# Side-chain replacements in a nanobody designed against a SURF1-like protein

A surface that mixes opposite charges with exposed hydrophobic groups poses a chemical problem: a binder must cover the nonpolar parts while compensating the polar groups it shields from water. The site studied here, formed by strands and loops of a SURF1-like protein from Comamonadaceae, is such a surface. All structures were modeled, and every effect on binding is a prediction, not a measurement.

Target sequence: MNDYLPPTTNRFKNPRFWLLTAAAVLVFGTTFSLGQWQLRRAAQKVALQTAVQTQEQLPTLENVGLPSGKDMSGVLHRKVTLEGTWVQGQTLFLDNRPMSEKVGFWVVTPLRLVGRDEVLLVQRGWVPRDFTNRIRLPEIASPTGLVSVTGRIAPPPSKLYEFKGVETGPIRQNVDMSALRLESGLPLLDVALLQTQGKAGDGLLREWAAPNLGVERHYGYAFQWFSLAALVLGLYLWFQLINPLRLNRLQRRLKLQRNDPTNV

Starting nanobody: QVQLVESGGGLVQPGGSLRLSCAASGSISGLVEMGWYRQAPGEQRESVASMSSNGYKEYADSVKGRFTISRDNAKNTVALQMNSLKPEDTAVYYCHALFYGRRHFLEYWGQGTQVTVSS

In silico complex, binder last:
Amino acid sequence: MNDYLPPTTNRFKNPRFWLLTAAAVLVFGTTFSLGQWQLRRAAQKVALQTAVQTQEQLPTLENVGLPSGKDMSGVLHRKVTLEGTWVQGQTLFLDNRPMSEKVGFWVVTPLRLVGRDEVLLVQRGWVPRDFTNRIRLPEIASPTGLVSVTGRIAPPPSKLYEFKGVETGPIRQNVDMSALRLESGLPLLDVALLQTQGKAGDGLLREWAAPNLGVERHYGYAFQWFSLAALVLGLYLWFQLINPLRLNRLQRRLKLQRNDPTNV
Amino acid sequence: QVQLVESGGGLVQPGGSLRLSCAASGSISGLVEMGWYRQAPGEQRESVASMSSNGYKEYADSVKGRFTISRDNAKNTVALQMNSLKPEDTAVYYCHALFYGRRHFLEYWGQGTQVTVSS
Repeated sequence: MNDYLPPTTNRFKNPRFWLLTAAAVLVFGTTFSLGQWQLRRAAQKVALQTAVQTQEQLPTLENVGLPSGKDMSGVLHRKVTLEGTWVQGQTLFLDNRPMSEKVGFWVVTPLRLVGRDEVLLVQRGWVPRDFTNRIRLPEIASPTGLVSVTGRIAPPPSKLYEFKGVETGPIRQNVDMSALRLESGLPLLDVALLQTQGKAGDGLLREWAAPNLGVERHYGYAFQWFSLAALVLGLYLWFQLINPLRLNRLQRRLKLQRNDPTNV
Repeated sequence: QVQLVESGGGLVQPGGSLRLSCAASGSISGLVEMGWYRQAPGEQRESVASMSSNGYKEYADSVKGRFTISRDNAKNTVALQMNSLKPEDTAVYYCHALFYGRRHFLEYWGQGTQVTVSS
């Protein structure tokens, strides 16, 4: 009779067991961490919305109410009405920006503030790309002289991914504040003004996106990552618990048959 | 250098459907949008549909609800599905691509494909 049976091995002494366990721990840890990261991103967006709502309860600031130093963090999201003069010839069109289910340009012009040397970058509004002439830049007037701009203090314009930087000219996807200071020679503050009011018929839309826009996508991605983590855990448990139990039962049954006292 | 190759035009009866395709050869670095224009005999060329590099779509009012623009990123191909075609849709359809240039946009055009809608 052939006594060939697979040997019962101590799985804690098998290097393959520890390699598989280490791999499972790494994959589970990575997928779980990515899920947690998605939840933190969602929480950040909700916190931003709350901060904007809190700042909306405060009185509107004017030029004299702004901090005198460069630290503008205390007035972030604050409602303001600021007086200044447009910096002529420095208007930028930040491309690929959505509003009202269309794509177009954020119109951004520096504003020289009354009573200080610094310049504040103003997101004046949004215009669609001209459907009939796709290469046409919109003509946006920047009146000379003193203007009053009402809006909210905001971080600099958000960045979109781009494969190669398009760094200069009036049309670009992104603006980097340090590069723009060097390029323009203007003493730009590290914040922007998101203009919320303007003259009717000035050609600009100002339906800016809610701060928590896209929160549900982060919850969806978190679910995906946690589902992958659960799958890895389930597969590990199957191969480390269920399959060895099946093999051990089979070997024990075969040993009992061989050692049966009724054999002669 | 980018070259645009259209396909899919032809003769179709009113109410029928056609699918136009446009493949871009070369680098798509700096792509702003791809889209479709059309020009009927004796008329000015008009924009029909466009899709931005980040996926936003726009249509002419005359084709909204009947035409659908789509993109196959694996092949750098943009397609125009034209349904419920009418005789007034008869035109040469041109693929158009727009790129960022140093101080202006760069335009590339296909050679055009004829679409004829008649009974």

Residues are numbered sequentially along each chain, not by an antibody scheme. Every replacement was made in the binder, on the best design so far.

## 1. S50T+Y56K

In CDR2, S50 hydrogen-bonded to target R134, and Y56 rested on target P98 and V103. The replacements likely made the nanobody a far looser binder than the starting design. No reliable pose emerged. Crowding by threonine or loss of the aromatic ring could have been responsible.

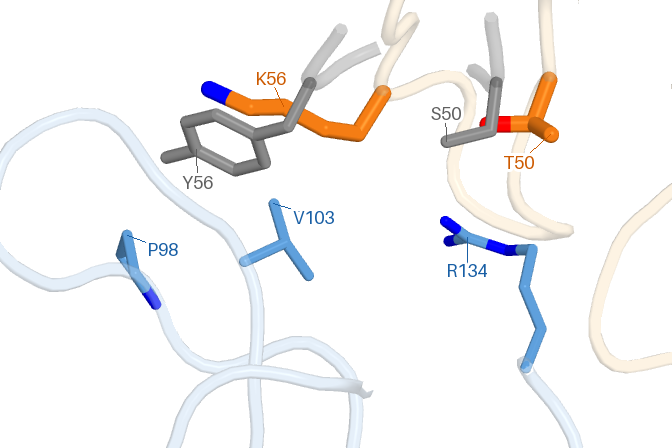
Y56K and S50T beside target P98, V103 and R134, with old side chains gray, new ones orange and target residues blue. Only one of the repeated predictions is pictured each time, with dashes for its possible hydrogen bonds; only those that persist from model to model count as bonds in the text.

## 2. E33S

E33 in CDR1 formed salt bridges with target R129 and R134. The mutant was predicted to be affinity-enhancing and was carried forward. Serine only grazed R134, and binder E58 also lost its salt bridge there, but binder Y37 gained contact with R134 and hydrogen bonds to the target backbone at T132 and R134. This rearrangement may have outweighed the lost charge pairs.

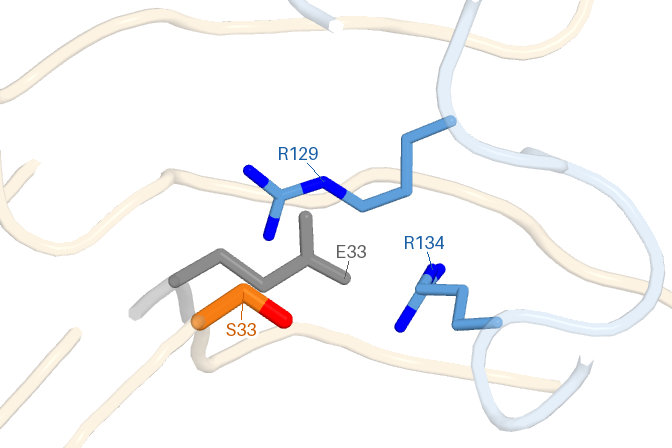
E33S beside target R129 and R134.

## 3. G35T+L98F

G35 in CDR1 brushed target R134, while L98 in CDR3 lay against target R134 and I135. Predicted engagement of the target waned sharply, and the complex could not be modeled with confidence. Both replacements added bulk near R134, where room may have been limited.

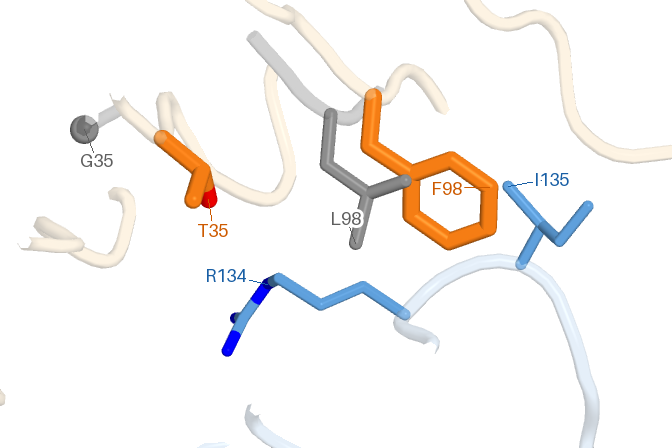
L98F and G35T beside target R134 and I135.

## 4. V32K+Y100V

V32 in CDR1 lightly touched target D95 and R129. Y100 in CDR3 hydrogen-bonded to D95 and contacted target V166, I171 and Q173. The pair likely gave a much looser binder than the best design so far, with no dependable pose. Lysine may have been repelled by R129, and valine could not supply tyrosine's hydrogen bond.

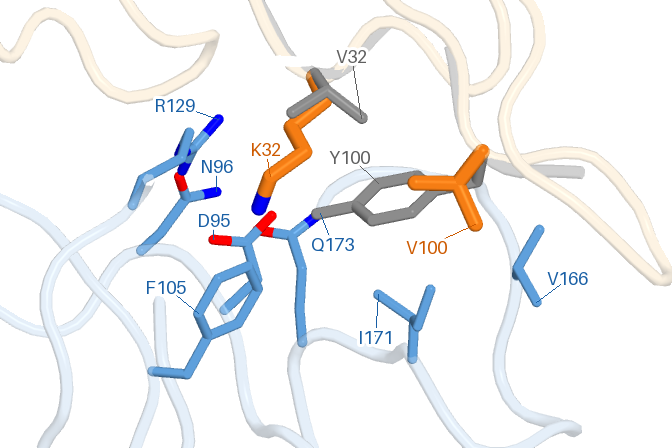
Y100V and V32K laid onto the earlier pose, near target D95, N96, R129 and I171.

## 5. R102F+E107P

In CDR3, R102 skimmed target G169 and P170, and E107 lay against target I135. The prediction classed this mutant as strongly affinity-reducing. Its placement was uncertain, and the modest original contacts did not explain the loss, although proline may have distorted the loop.

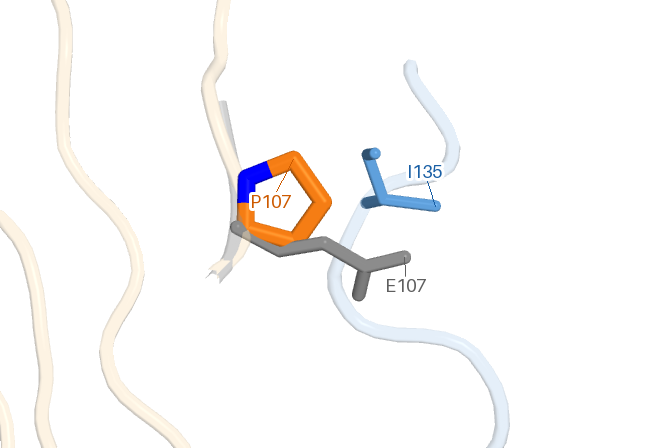
E107P laid onto the earlier pose, beside target I135.

## 6. G35D

G35, lacking a side chain, made only marginal contact with target R134. Modeled engagement by the G35D variant weakened. Aspartate formed a salt bridge with R134, but binder Y37 lost its contact with that arginine and its hydrogen bonds to the target backbone. The new charge pair apparently displaced more than it supplied.

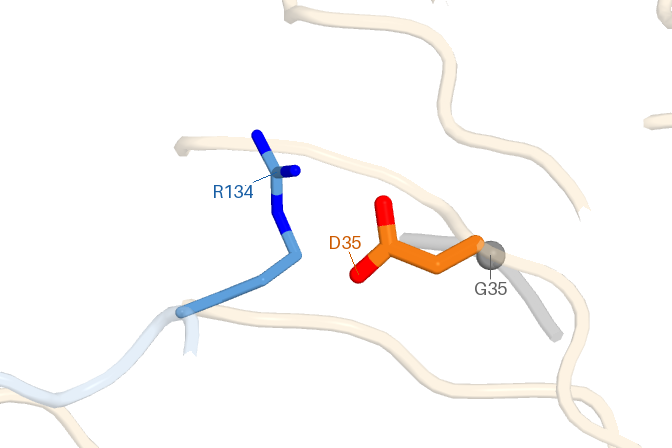
G35D beside target R134.

## 7. Y100D+E107D

Y100 hydrogen-bonded to target D95 and covered I171 and its neighbors, while E107 touched target I135. These replacements likely loosened binding greatly, and no credible pose was found. Aspartate at position 100 would have faced the like charge of D95, a plausible cause that was not tested alone.

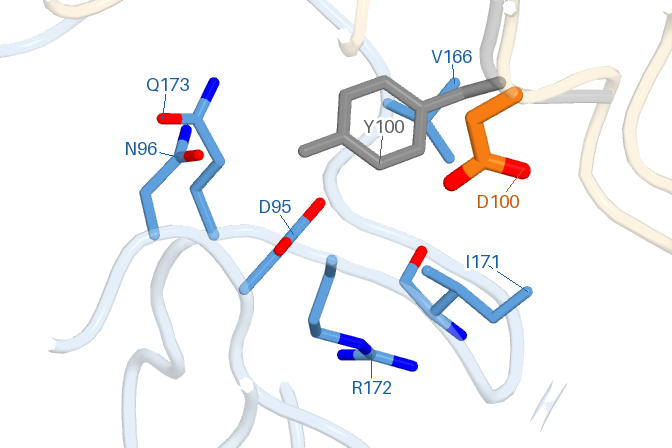
Y100D laid onto the earlier pose, near target D95, I171 and Q173.

## 8. S50Q+E58Q

In CDR2, S50 now sat against target R134, and E58 against target F131. The mutant was computed to be strongly affinity-reducing, without a well-defined pose. Glutamine may have been too long for position 50, or removing a negative charge near R134 may have been costly.

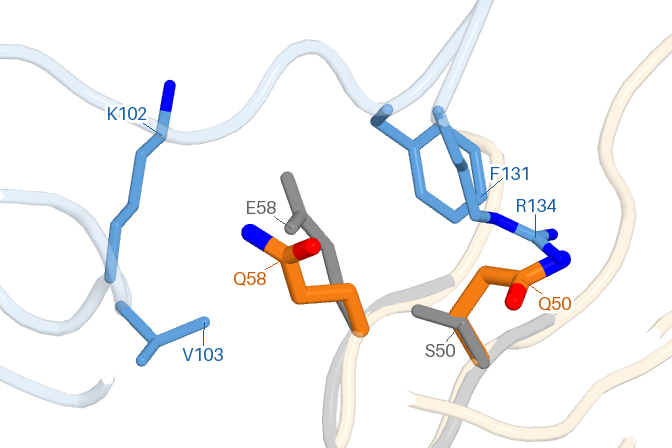
E58Q and S50Q laid onto the earlier pose, near target K102, V103, F131 and R134.

## 9. V32S+Y100S

V32 scarcely reached target D95 and R129, whereas Y100 spanned target D95, V166, I171 and Q173. Predicted engagement intensified, and this mutant became the best design so far. S32 hydrogen-bonded to D95 and R129 and, through its backbone, to target N96. S100 hydrogen-bonded to target E167, while binder Y37 lost its bonds to the target backbone. A small hydroxyl, able to donate and accept, probably suited the opposite charges around position 32, though neither replacement was isolated.

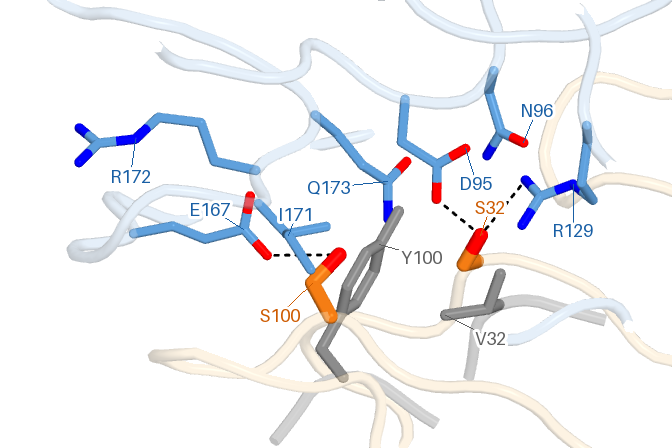
Y100S and V32S near target D95, N96, R129 and E167.

## 10. S33E+S100R

S33 lay at the edge of target R134, and S100 hydrogen-bonded to target E167. Together the replacements likely made a tighter binder, which was carried forward. E33 recovered its salt bridges with target R129 and R134, and binder E58 its bridge with R134. R100 paired with target D95 and E167 while lying along I171, R172 and Q173. Matching charges on both patches probably helped, but since removing E33 had earlier been favorable, its own contribution remained uncertain.

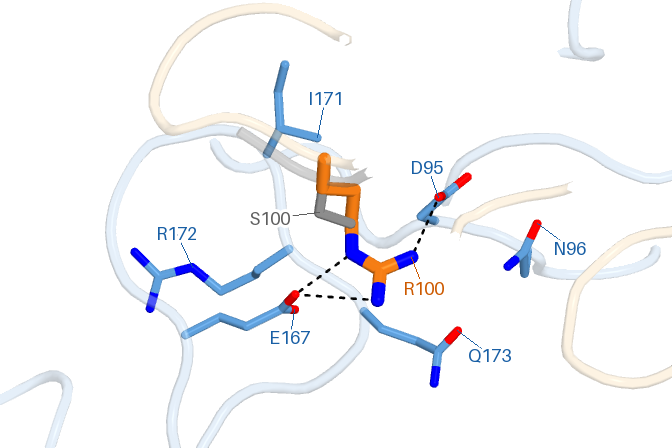
S100R near target D95, E167, I171, R172 and Q173.

## 11. I28T

I28 in CDR1 rested against target F163. The mutant was classified as affinity-reducing in the prediction. Threonine kept no stable contact with the target, and several CDR2 contacts also disappeared. The smaller, more polar side chain was presumably a poorer partner for the phenyl ring.

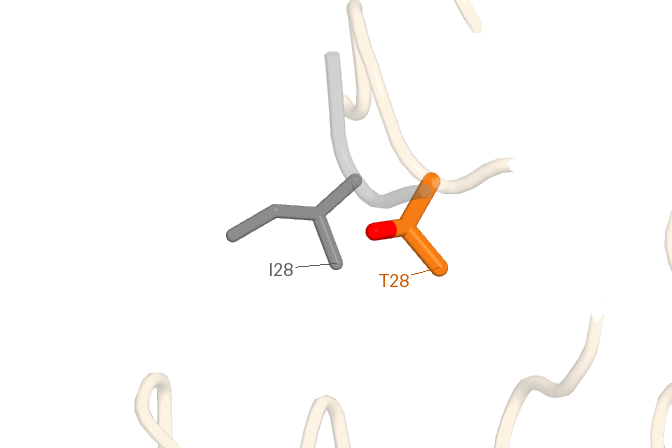
I28T with the old binder laid onto the new pose, and no target residue close enough to draw.

## 12. S52R

S52 in CDR2 sat against target N96. Computed engagement fell steeply. Arginine reached target N96, V103 and R129, but brought its positive charge close to both R129 and R134, and binder S50 lost its hydrogen bond to R134. Repulsion probably outweighed the added contact.

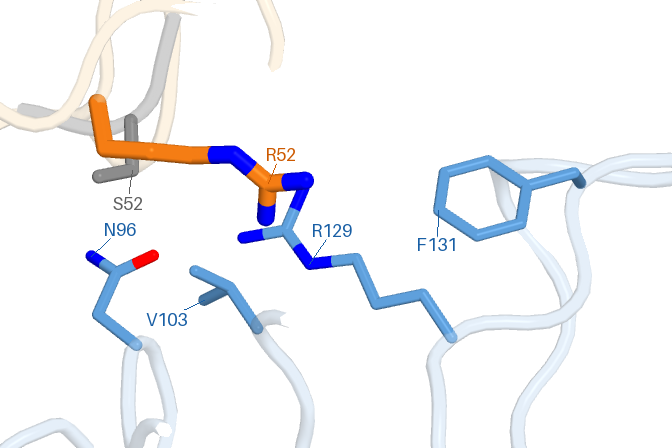
S52R near target N96, V103, R129 and F131.

## 13. E58L+L98Y

E58 contacted target F131 and formed a salt bridge with R134, which L98 also touched. The pair likely made a far looser binder. L58 merely grazed target E101 and V103, and Y98 lay on target F131 and I135. Binder S47 and A60 left F131, suggesting that the lost charge, the larger ring or both had shifted this side of the interface.

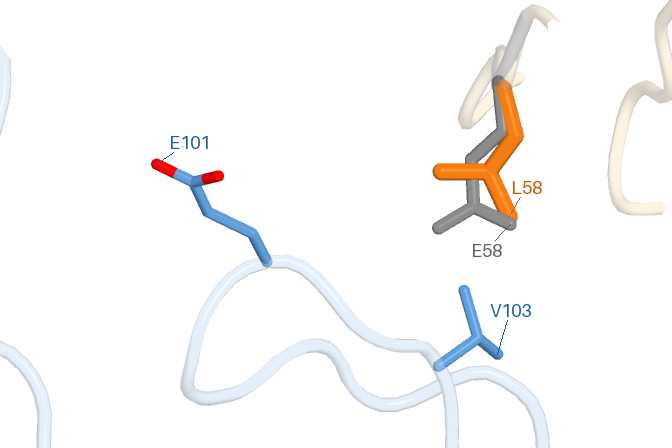
E58L with the old binder laid onto the new pose, near target E101 and V103.

## 14. Y56P+L98V

Y56 covered target P98 and V103, and L98 contacted target R134. The mutant was predicted to be roughly affinity-neutral and was not adopted. P56 kept the original partners and added target E101 and K102, while V98 met target I135. Binder S53 and N54 lost hydrogen bonds to target N96. Compact nonpolar residues seemed tolerable here, perhaps because gains offset losses.

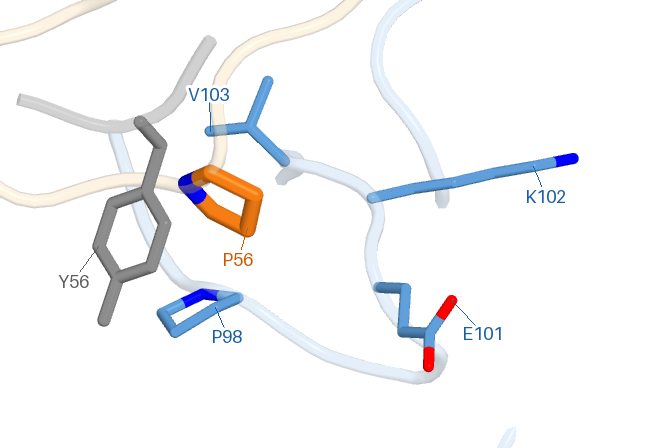
Y56P near target P98, E101, K102 and V103.

## 15. E58M+R103F

E58 engaged target F131 and R134, and R103 in CDR3 leaned on target P170. Predicted engagement waned, and the binder adopted a different pose. M58 retained F131 but could form no salt bridge, and F103 only brushed target P98. The changed pose obscured which replacement mattered.

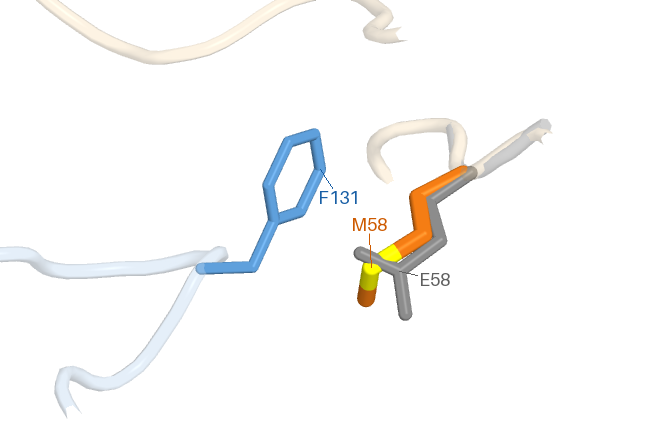
E58M with the old binder laid onto the new pose, beside target F131.

## 16. G30N+S32N

In CDR1, G30 made slight contact with target E167, while S32 hydrogen-bonded to target D95, N96 and R129. The replacements likely loosened binding relative to the best design so far. N30 grazed target K164, and N32 bonded to D95 and N96 but not R129. Binder I28 also left target F163. Either larger residue may have repositioned the loop.

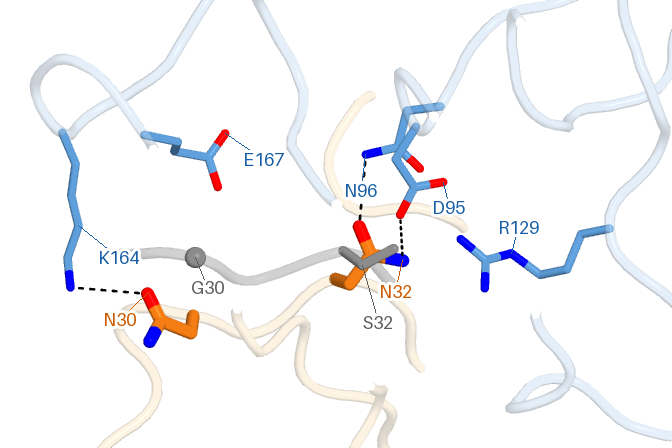
S32N and G30N near target D95, N96, R129, K164 and E167.

## 17. E58A+R100Y

E58 formed a salt bridge with target R134, as R100 did with target D95 and E167. The mutant was computed to be affinity-reducing. A58 still touched target F131, and Y100 covered the same residues as arginine and hydrogen-bonded to D95. With coverage largely preserved, the missing salt bridges were the likeliest cause.

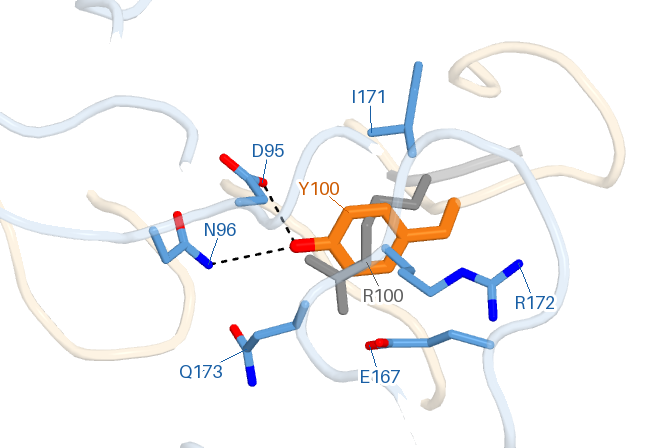
R100Y near target D95, E167, I171, R172 and Q173.

## What the predictions favored

The best design overall was mutant 10. With E33 restored, it differed from the start only by V32S+Y100R, yet it had a confidently modeled interface and was predicted to bind far better.

Final sequence: QVQLVESGGGLVQPGGSLRLSCAASGSISGLSEMGWYRQAPGEQRESVASMSSNGYKEYADSVKGRFTISRDNAKNTVALQMNSLKPEDTAVYYCHALFRGRRHFLEYWGQGTQVTVSS

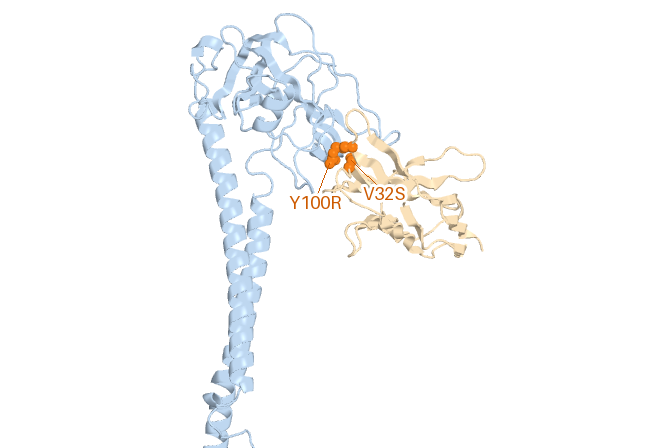
The final complex, with the target pale blue, the binder pale orange and side chains that differ from the start as orange spheres.

The predictions favored a binder that answered each charged patch separately. At position 100, this meant a long cationic side chain reaching target D95 and E167, and at position 32, a small hydroxyl linking target D95 and R129. Binder E33 and E58 faced the basic patch of target R129 and R134. Serine was a workable alternative at 33, whereas every mutant replacing E58 fared worse, always alongside another change.

Nonpolar contacts completed the interface: binder I28 on target F163, Y56 on target P98 and V103, and binder F105 on target I135, L137 and I171. Small polar residues at binder positions 50, 52, 53 and 54 served target R134 and N96.

The predictions disfavored positive charge at binder position 52, a small polar residue at 28 and aspartate at 35. Paired replacements also suggested, less firmly, avoiding lysine at 32, aspartate at 100, larger residues at 35 and 50, and aromatic rings at 98.